The target is a DUF7344 domain-containing protein from Halomarina.

Target sequence: MGTDEVLATNSREATIDETLRVLADHERRYVCYYLHREGSMDVDTLARWVAATKAGSHPSADDLTATGVALRHVHLPTLADTGIVEYDREEGVARLAEDAPFVRELLAVTGVELE

Starting nanobody, numbered sequentially along the chain: QVQLVESGGGLVQAGGSLRLSCAASGRTSRISIMGWFRQAPGKEREIVGAIRLSDGSTYYADSVRGRVTISRDYAQNTVYLQMNSLKPEDTAVYYCAALSAEGFFGVTRPYFYLYWGQGTQVTVSS

Folding the sequences together gives this model.
Amino acid sequence: MGTDEVLATNSREATIDETLRVLADHERRYVCYYLHREGSMDVDTLARWVAATKAGSHPSADDLTATGVALRHVHLPTLADTGIVEYDREEGVARLAEDAPFVRELLAVTGVELE
Amino acid sequence: QVQLVESGGGLVQAGGSLRLSCAASGRTSRISIMGWFRQAPGKEREIVGAIRLSDGSTYYADSVRGRVTISRDYAQNTVYLQMNSLKPEDTAVYYCAALSAEGFFGVTRPYFYLYWGQGTQVTVSS
């Protein structure tokens, strides 16, 4: 086993562990799901969709506000720091990173029924 | 903020045609899809169709397919809903709505749209 193969294997396992840790939060899973389906999204739209998904209906104003705060200050920064999402704070836009580790596979396995 | 204003509603006889307009103002650069919805008395708001502003791609609900056309002007701040062969069942308040998304995935769900117009009444007499 070559040095590059060993390093790649170890890096992949560490990346899987971190990805699973970050995606243990259901709101972050919804964020990744919608970004996977839509590509790039405005954060206000993303927050509305996440809040609506959690509510199973029209979100209340309070829930929408709380979701928006959580996305901007916790979820999107966390997802960006781990290389899962690219988050442009100035433009208020997010997208799934092209090299996001294992996220597409994990979303497929969870079988999220958001339709 | 984005403001949407519908116009062009009115009374029309069955079989007739009507064109609705939706003028968008404010921070319109973030709008990527504009949709038309309608709500008849006692019914839930339902999709009529939508247009993606970047390439003019459209989506139409099955209930109106073949009878409506959505278009935009080059200014990209106004979209139109052309309705032909109108039926009494088309009587409703028609709403314009907008969202920021690249695909048509959530286009049929009213609670996914950020911005809404006030609505314009369309009445089709038999």

All structures and changes in binding described here come from computation, not from measurement.

## Design 1: Leu99Met

Leu99, in the binder's CDR3 loop, only grazes the target's Trp49. What happens with methionine in its place?

Prediction: The design ranks worse than the start, so Leu99 stays. No reliable model of the complex emerges, which leaves the cause unclear.

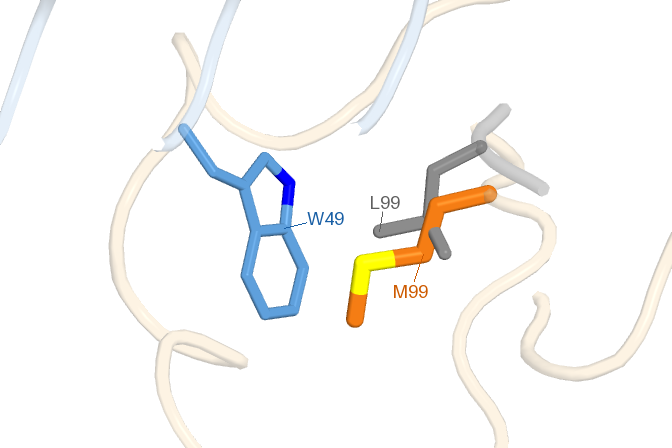
Leu99Met beside target Trp49, with the old side chain in gray, the new one in orange and target residues in blue. Each close-up shows one of several predicted models, with close polar atoms joined by dashes; a bond that most other predictions lack is treated as absent in the text.

## Design 2: Leu114Ser

The binder's Leu114, also in CDR3, rests against target Asp44 and Thr45. How does a small, polar serine compare?

Prediction: It ranks better, and Leu114Ser is carried forward. Ser114 makes only glancing contact with target Thr45 and Arg48, while binder Leu99 settles against target Trp49. A bulky hydrophobic side chain probably suits this polar stretch of helix poorly.

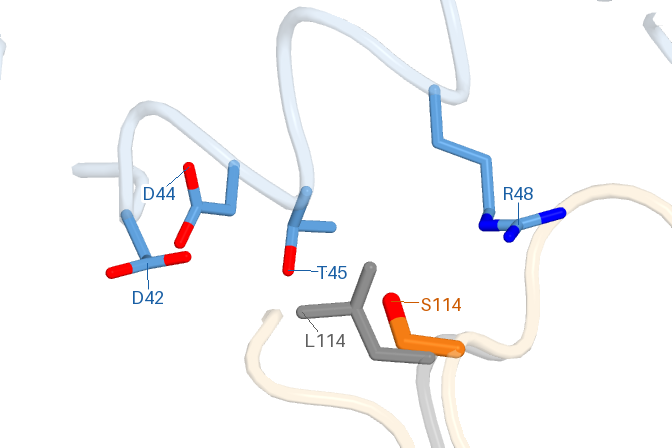
Leu114Ser with target Asp42, Asp44, Thr45 and Arg48.

## Design 3: Tyr111Ser/Phe112Val

In CDR3, Tyr111 lies against the target loop residues Ser57 and His58. Its neighbor Phe112 contacts the target's helical Tyr34, Trp49 and Ala52, and its backbone hydrogen-bonds to Trp49. What if they become serine and valine, respectively?

Prediction: The pair is expected to reduce affinity greatly and is dropped. The binder cannot be placed with confidence. Lost aromatic contact is a plausible cause, but this design cannot separate the two mutations.

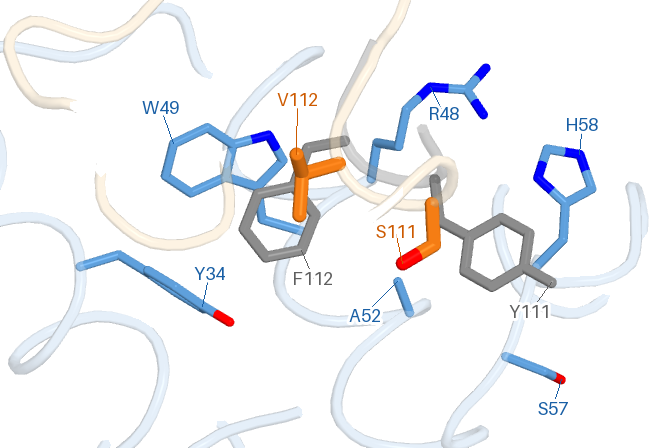
Tyr111Ser/Phe112Val with target Tyr34, Arg48, Trp49, Ala52, Ser57 and His58.

## Design 4: Phe112Ile

What if only binder Phe112 changes, offering isoleucine to target Tyr34, Trp49 and Ala52?

Prediction: This ranks far worse than the best design so far, and Phe112 stays. The modelled complex is uncertain, but a branched aliphatic side chain may be unable to match a flat ring against the target's aromatic residues.

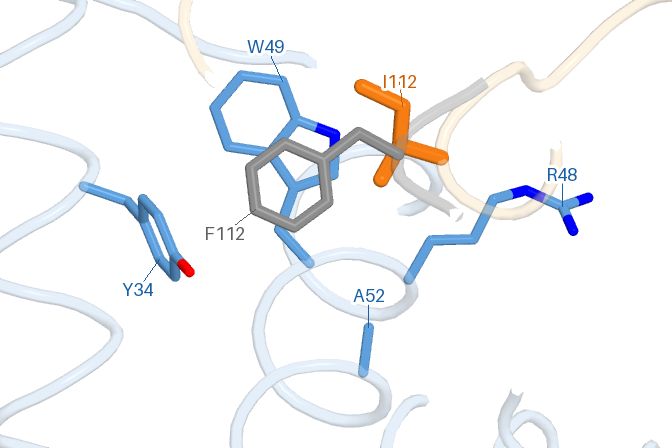
Phe112Ile with target Tyr34, Arg48, Trp49 and Ala52.

## Design 5: Glu102Ser

Glu102 in CDR3 brushes the target's Glu38, another acidic residue. What does an uncharged serine do here?

Prediction: The ranking is about the same, and the mutation is not adopted. Ser102 hydrogen-bonds to both the side chain and backbone of target Glu38, but binder Gly103 loses its backbone bond to that residue. The gain and loss may cancel.

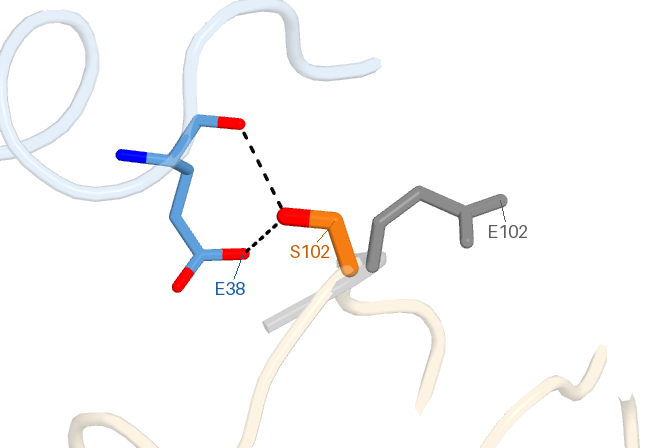
Glu102Ser beside target Glu38.

## Design 6: Tyr111Leu

Binder Tyr111 leans on target Ser57 and His58. How does leucine fare against this loop?

Prediction: The design is predicted to bind worse and is set aside. There is no dependable structure to inspect, though a purely hydrophobic side chain may be a poor partner for these polar residues.

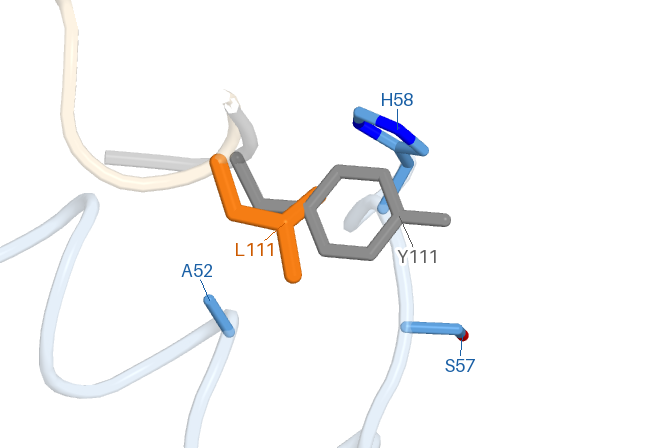
Tyr111Leu with target Ala52, Ser57 and His58.

## Design 7: Gly103Ser

Gly103 in CDR3 hydrogen-bonds through its backbone to target Glu38. What follows from giving it a serine side chain?

Prediction: Expected affinity is essentially unchanged, so glycine remains. Ser103 keeps the backbone bond and adds a side-chain bond to Glu38, while binder Phe105 loses contact with target Trp49, possibly offsetting the gain.

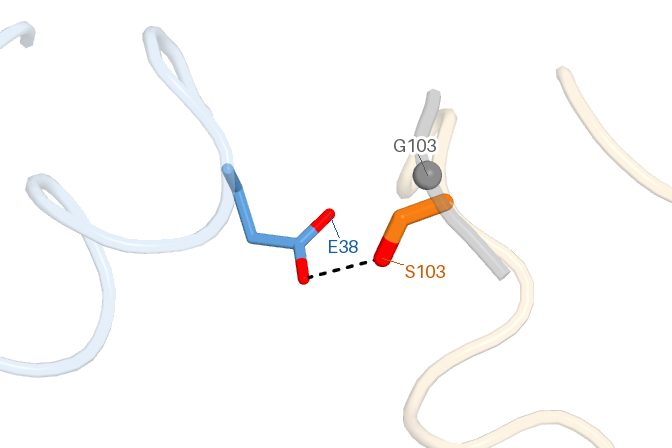
Gly103Ser beside target Glu38.

## Design 8: Phe105Leu

Phe105 in CDR3 sits among the target's Tyr34, Arg37, Trp49 and Leu114. What is the effect of exchanging it for leucine?

Prediction: The two designs rank about level, and Phe105 is retained. Leu105 fits against target Tyr34, Arg37 and Glu38, suggesting that a nonaromatic hydrophobic side chain can serve here.

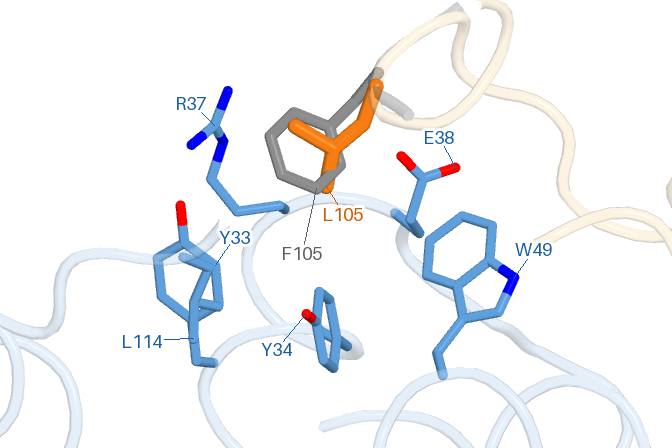
Phe105Leu with target Tyr33, Tyr34, Arg37, Glu38, Trp49 and Leu114.

## Design 9: Leu99Trp

In the best design so far, binder Leu99 rests on target Trp49. How does the much larger tryptophan compare?

Prediction: It is inferior by the score, so leucine stays. The binding arrangement is unresolved. Since methionine also ranks worse, the position may prefer leucine's compact, branched shape.

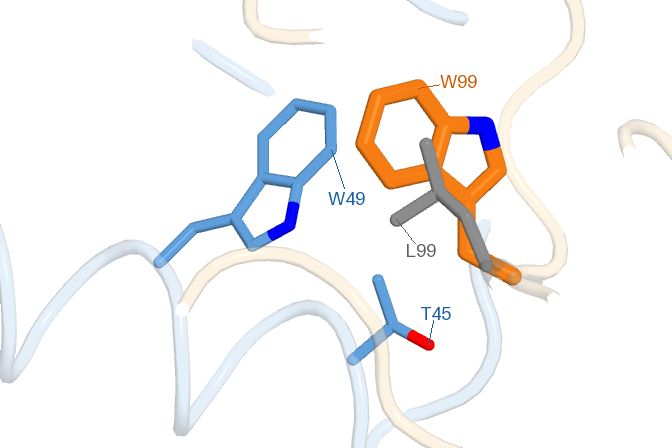
Leu99Trp with target Thr45 and Trp49.

## Design 10: Ser100Asn

Ser100 in CDR3 forms a hydrogen bond with target Thr45. What changes with asparagine?

Prediction: The mutation is expected to enhance affinity and joins Leu114Ser in the best design so far. Asn100 hydrogen-bonds to target Asp42 and holds Thr45 through its backbone, although binder Leu99 loses its packing against target Trp49. The longer reach of the amide may account for the gain.

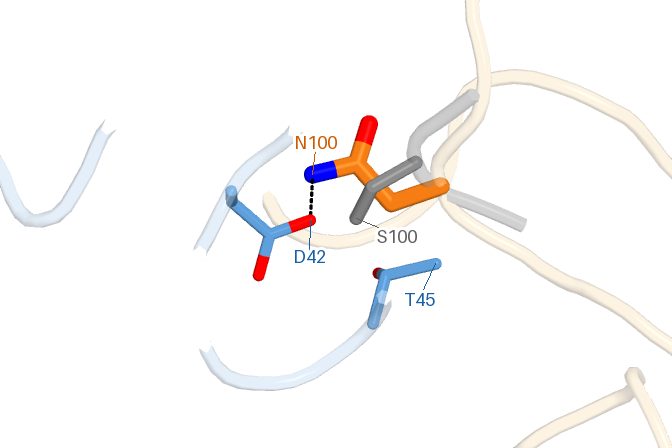
Ser100Asn with target Asp42 and Thr45.

## Design 11: Arg109Trp

Arg109 in CDR3 donates a hydrogen bond to the backbone of the target's Leu114, near the end of that chain. What does tryptophan do in its place?

Prediction: The design ranks far worse, and Arg109 is kept. No trustworthy pose is found. A flexible, positive side chain probably suits this spot beside target Glu115 better than a rigid, neutral ring system.

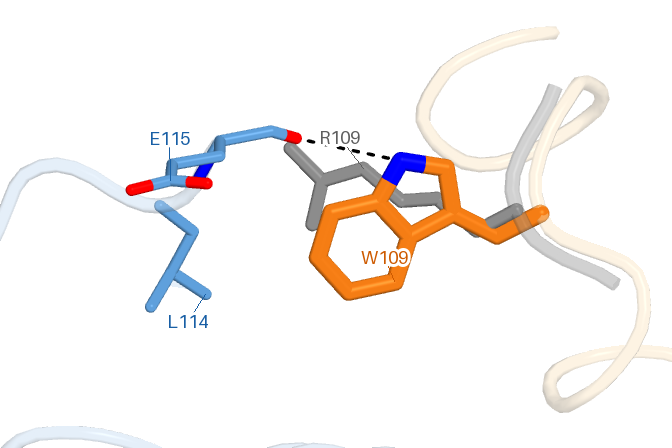
Arg109Trp with target Leu114 and Glu115.

## Design 12: Phe112Leu

Binder Phe112 still nestles against target Tyr34, Trp49 and Ala52. How does leucine, which branches farther from the backbone than isoleucine, perform?

Prediction: Binding is predicted to be much worse, and the mutation is discarded. The complex again cannot be modelled reliably. Every aliphatic replacement tried here comes with a large drop, which points to a need for the aromatic ring.

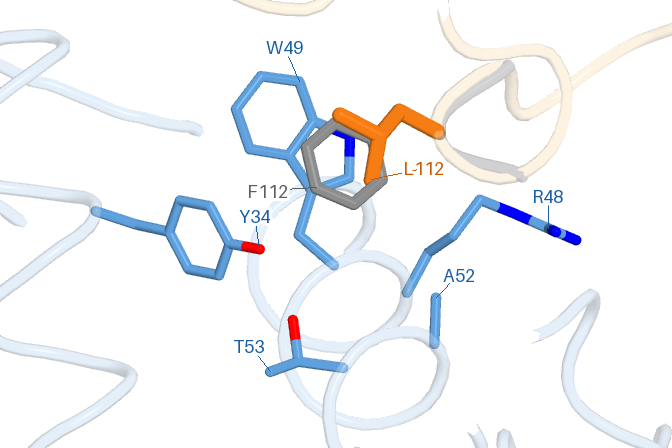
Phe112Leu with target Tyr34, Arg48, Trp49, Ala52 and Thr53.

## Design 13: Phe105Asp

Binder Phe105 now touches target Tyr33, Tyr34, Arg37 and Trp49. What happens when a negatively charged aspartate faces this group?

Prediction: The result is far inferior by the score, so Phe105 stays. Asp105 forms a salt bridge with target Arg37, but sits near the like charge of Glu38 and gives up the aromatic contacts. Given that leucine is tolerated, hydrophobic packing seems to matter more here than an ion pair.

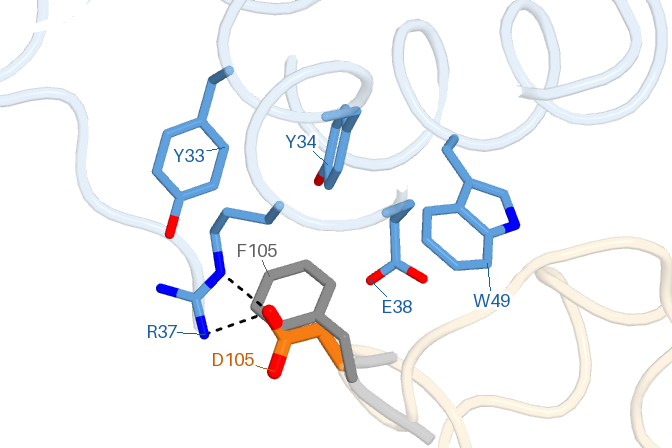
Phe105Asp with target Tyr33, Tyr34, Arg37, Glu38 and Trp49.

## Design 14: Tyr111Asn

Binder Tyr111 lies along target Gly56, Ser57 and His58. How does the smaller asparagine compare?

Prediction: It ranks better, and Tyr111Asn is carried forward. Asn111 stays against Ser57 and His58. Elsewhere, Arg30 in the binder's CDR1 gains a salt bridge to target Asp42 as binder Asn100 loses its bond there. Set beside the leucine result, this suggests that the target loop favors a compact polar partner, though the exchange at Asp42 may also contribute.

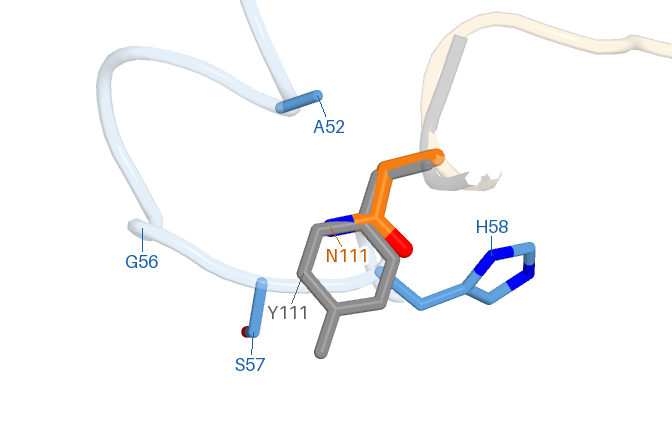
Tyr111Asn with target Ala52, Gly56, Ser57 and His58.

## Design 15: Glu102Ser/Ser114Ala

Binder Glu102 now makes a backbone hydrogen bond to target Glu38, and binder Ser114 just reaches target Arg48. What comes of combining serine at 102 with alanine at 114?

Prediction: The combination is superior by the score, and both mutations are kept. Ser102 retains the backbone bond and adds bonds to the side chain and backbone of Glu38, while Ala114 tucks against Arg48. Less charge repulsion and closer packing may both help. Glu102Ser alone makes little difference in an earlier background, and Ser114Ala is not tested alone, so neither can take sole credit.

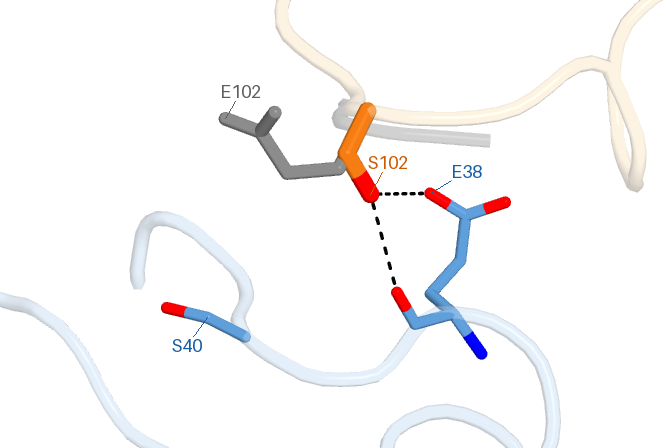
Glu102Ser with target Glu38 and Ser40.

## Design 16: Gly103Ala

The backbone of binder Gly103 still bonds to target Glu38. What does adding alanine's methyl group do?

Prediction: It is expected to reduce affinity, so glycine stays. Ala103 keeps the same bond, and binder Asn100 regains its bond to target Asp42. These contacts do not explain the decline.

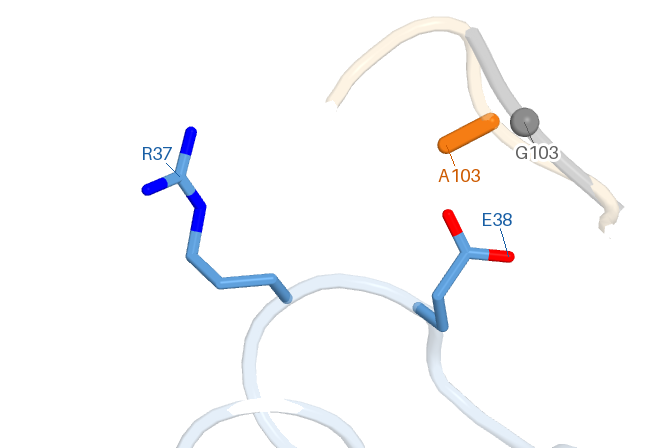
Gly103Ala with target Arg37 and Glu38.

## Design 17: Gly106Glu

Gly106 in CDR3 lightly contacts target Glu38 and Trp49. How does the design respond to a long, acidic glutamate here?

Prediction: It ranks worse, and Gly106 is retained. Glu106 forms a salt bridge with target Arg37 and lies against Trp49. Binder Asn100 trades its bond to target Thr45 for one to Asp42, and binder Phe105 loses contact with target Tyr33 and Tyr34. The disturbed packing probably costs more than the salt bridge provides.

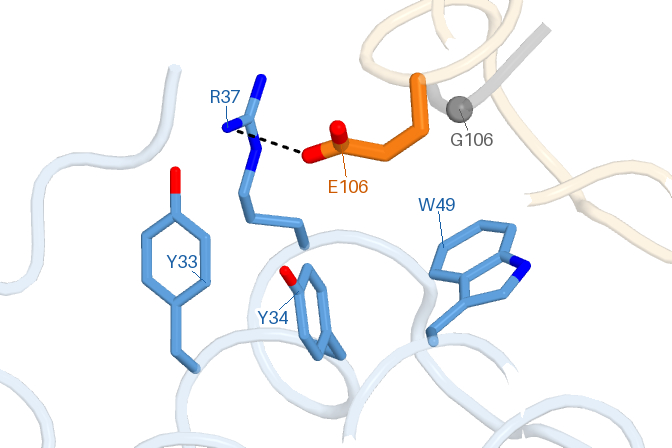
Gly106Glu with target Tyr33, Tyr34, Arg37 and Trp49.

## The overall best design

Design 15 is the best overall. It carries Ser100Asn/Glu102Ser/Tyr111Asn/Leu114Ala, ranks far better than the start and has a confidently predicted interface.

Final sequence: QVQLVESGGGLVQAGGSLRLSCAASGRTSRISIMGWFRQAPGKEREIVGAIRLSDGSTYYADSVRGRVTISRDYAQNTVYLQMNSLKPEDTAVYYCAALNASGFFGVTRPNFYAYWGQGTQVTVSS

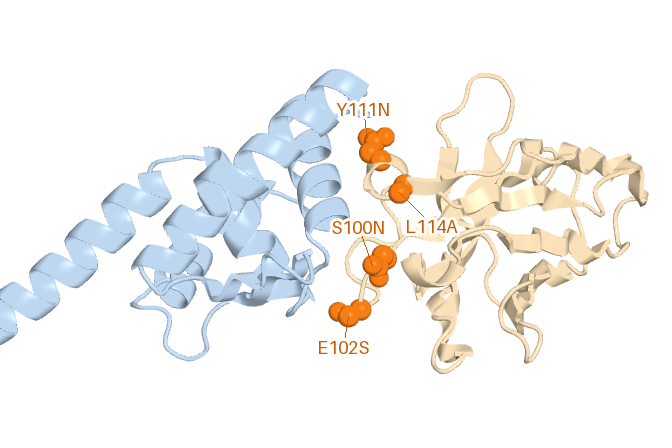
The whole final complex, with the target in pale blue, the binder in pale orange and the side chains that differ from the start as orange spheres.

## What this target wants from a binder

The predictions favor an interface carried by CDR3, with binder Phe105 and Phe112 against target Tyr34 and Trp49, and binder Ala101 also on Trp49. Position 112 appears to need an aromatic ring, whereas 105 accepts either phenylalanine or leucine.

Around this core, compact side chains are favored. Binder Asn111 meets target Ser57 and His58 and hydrogen-bonds to the His58 backbone. Binder Ser102 and the Gly103 backbone engage target Glu38, the backbone of binder Asn100 holds target Thr45, and binder Ala114 rests on target Arg48. From CDR1, Arg30 adds salt bridges to target Asp42 and Asp44, though no mutation tests its importance.

On the binder, the predictions argue against aliphatic residues at 112, leucine at 111 or 114, methionine or tryptophan at 99, alanine at 103, and tryptophan in place of Arg109. They also disfavor acidic residues at 105 or 106, where a salt bridge to target Arg37 comes at the expense of packing against the target's aromatic residues.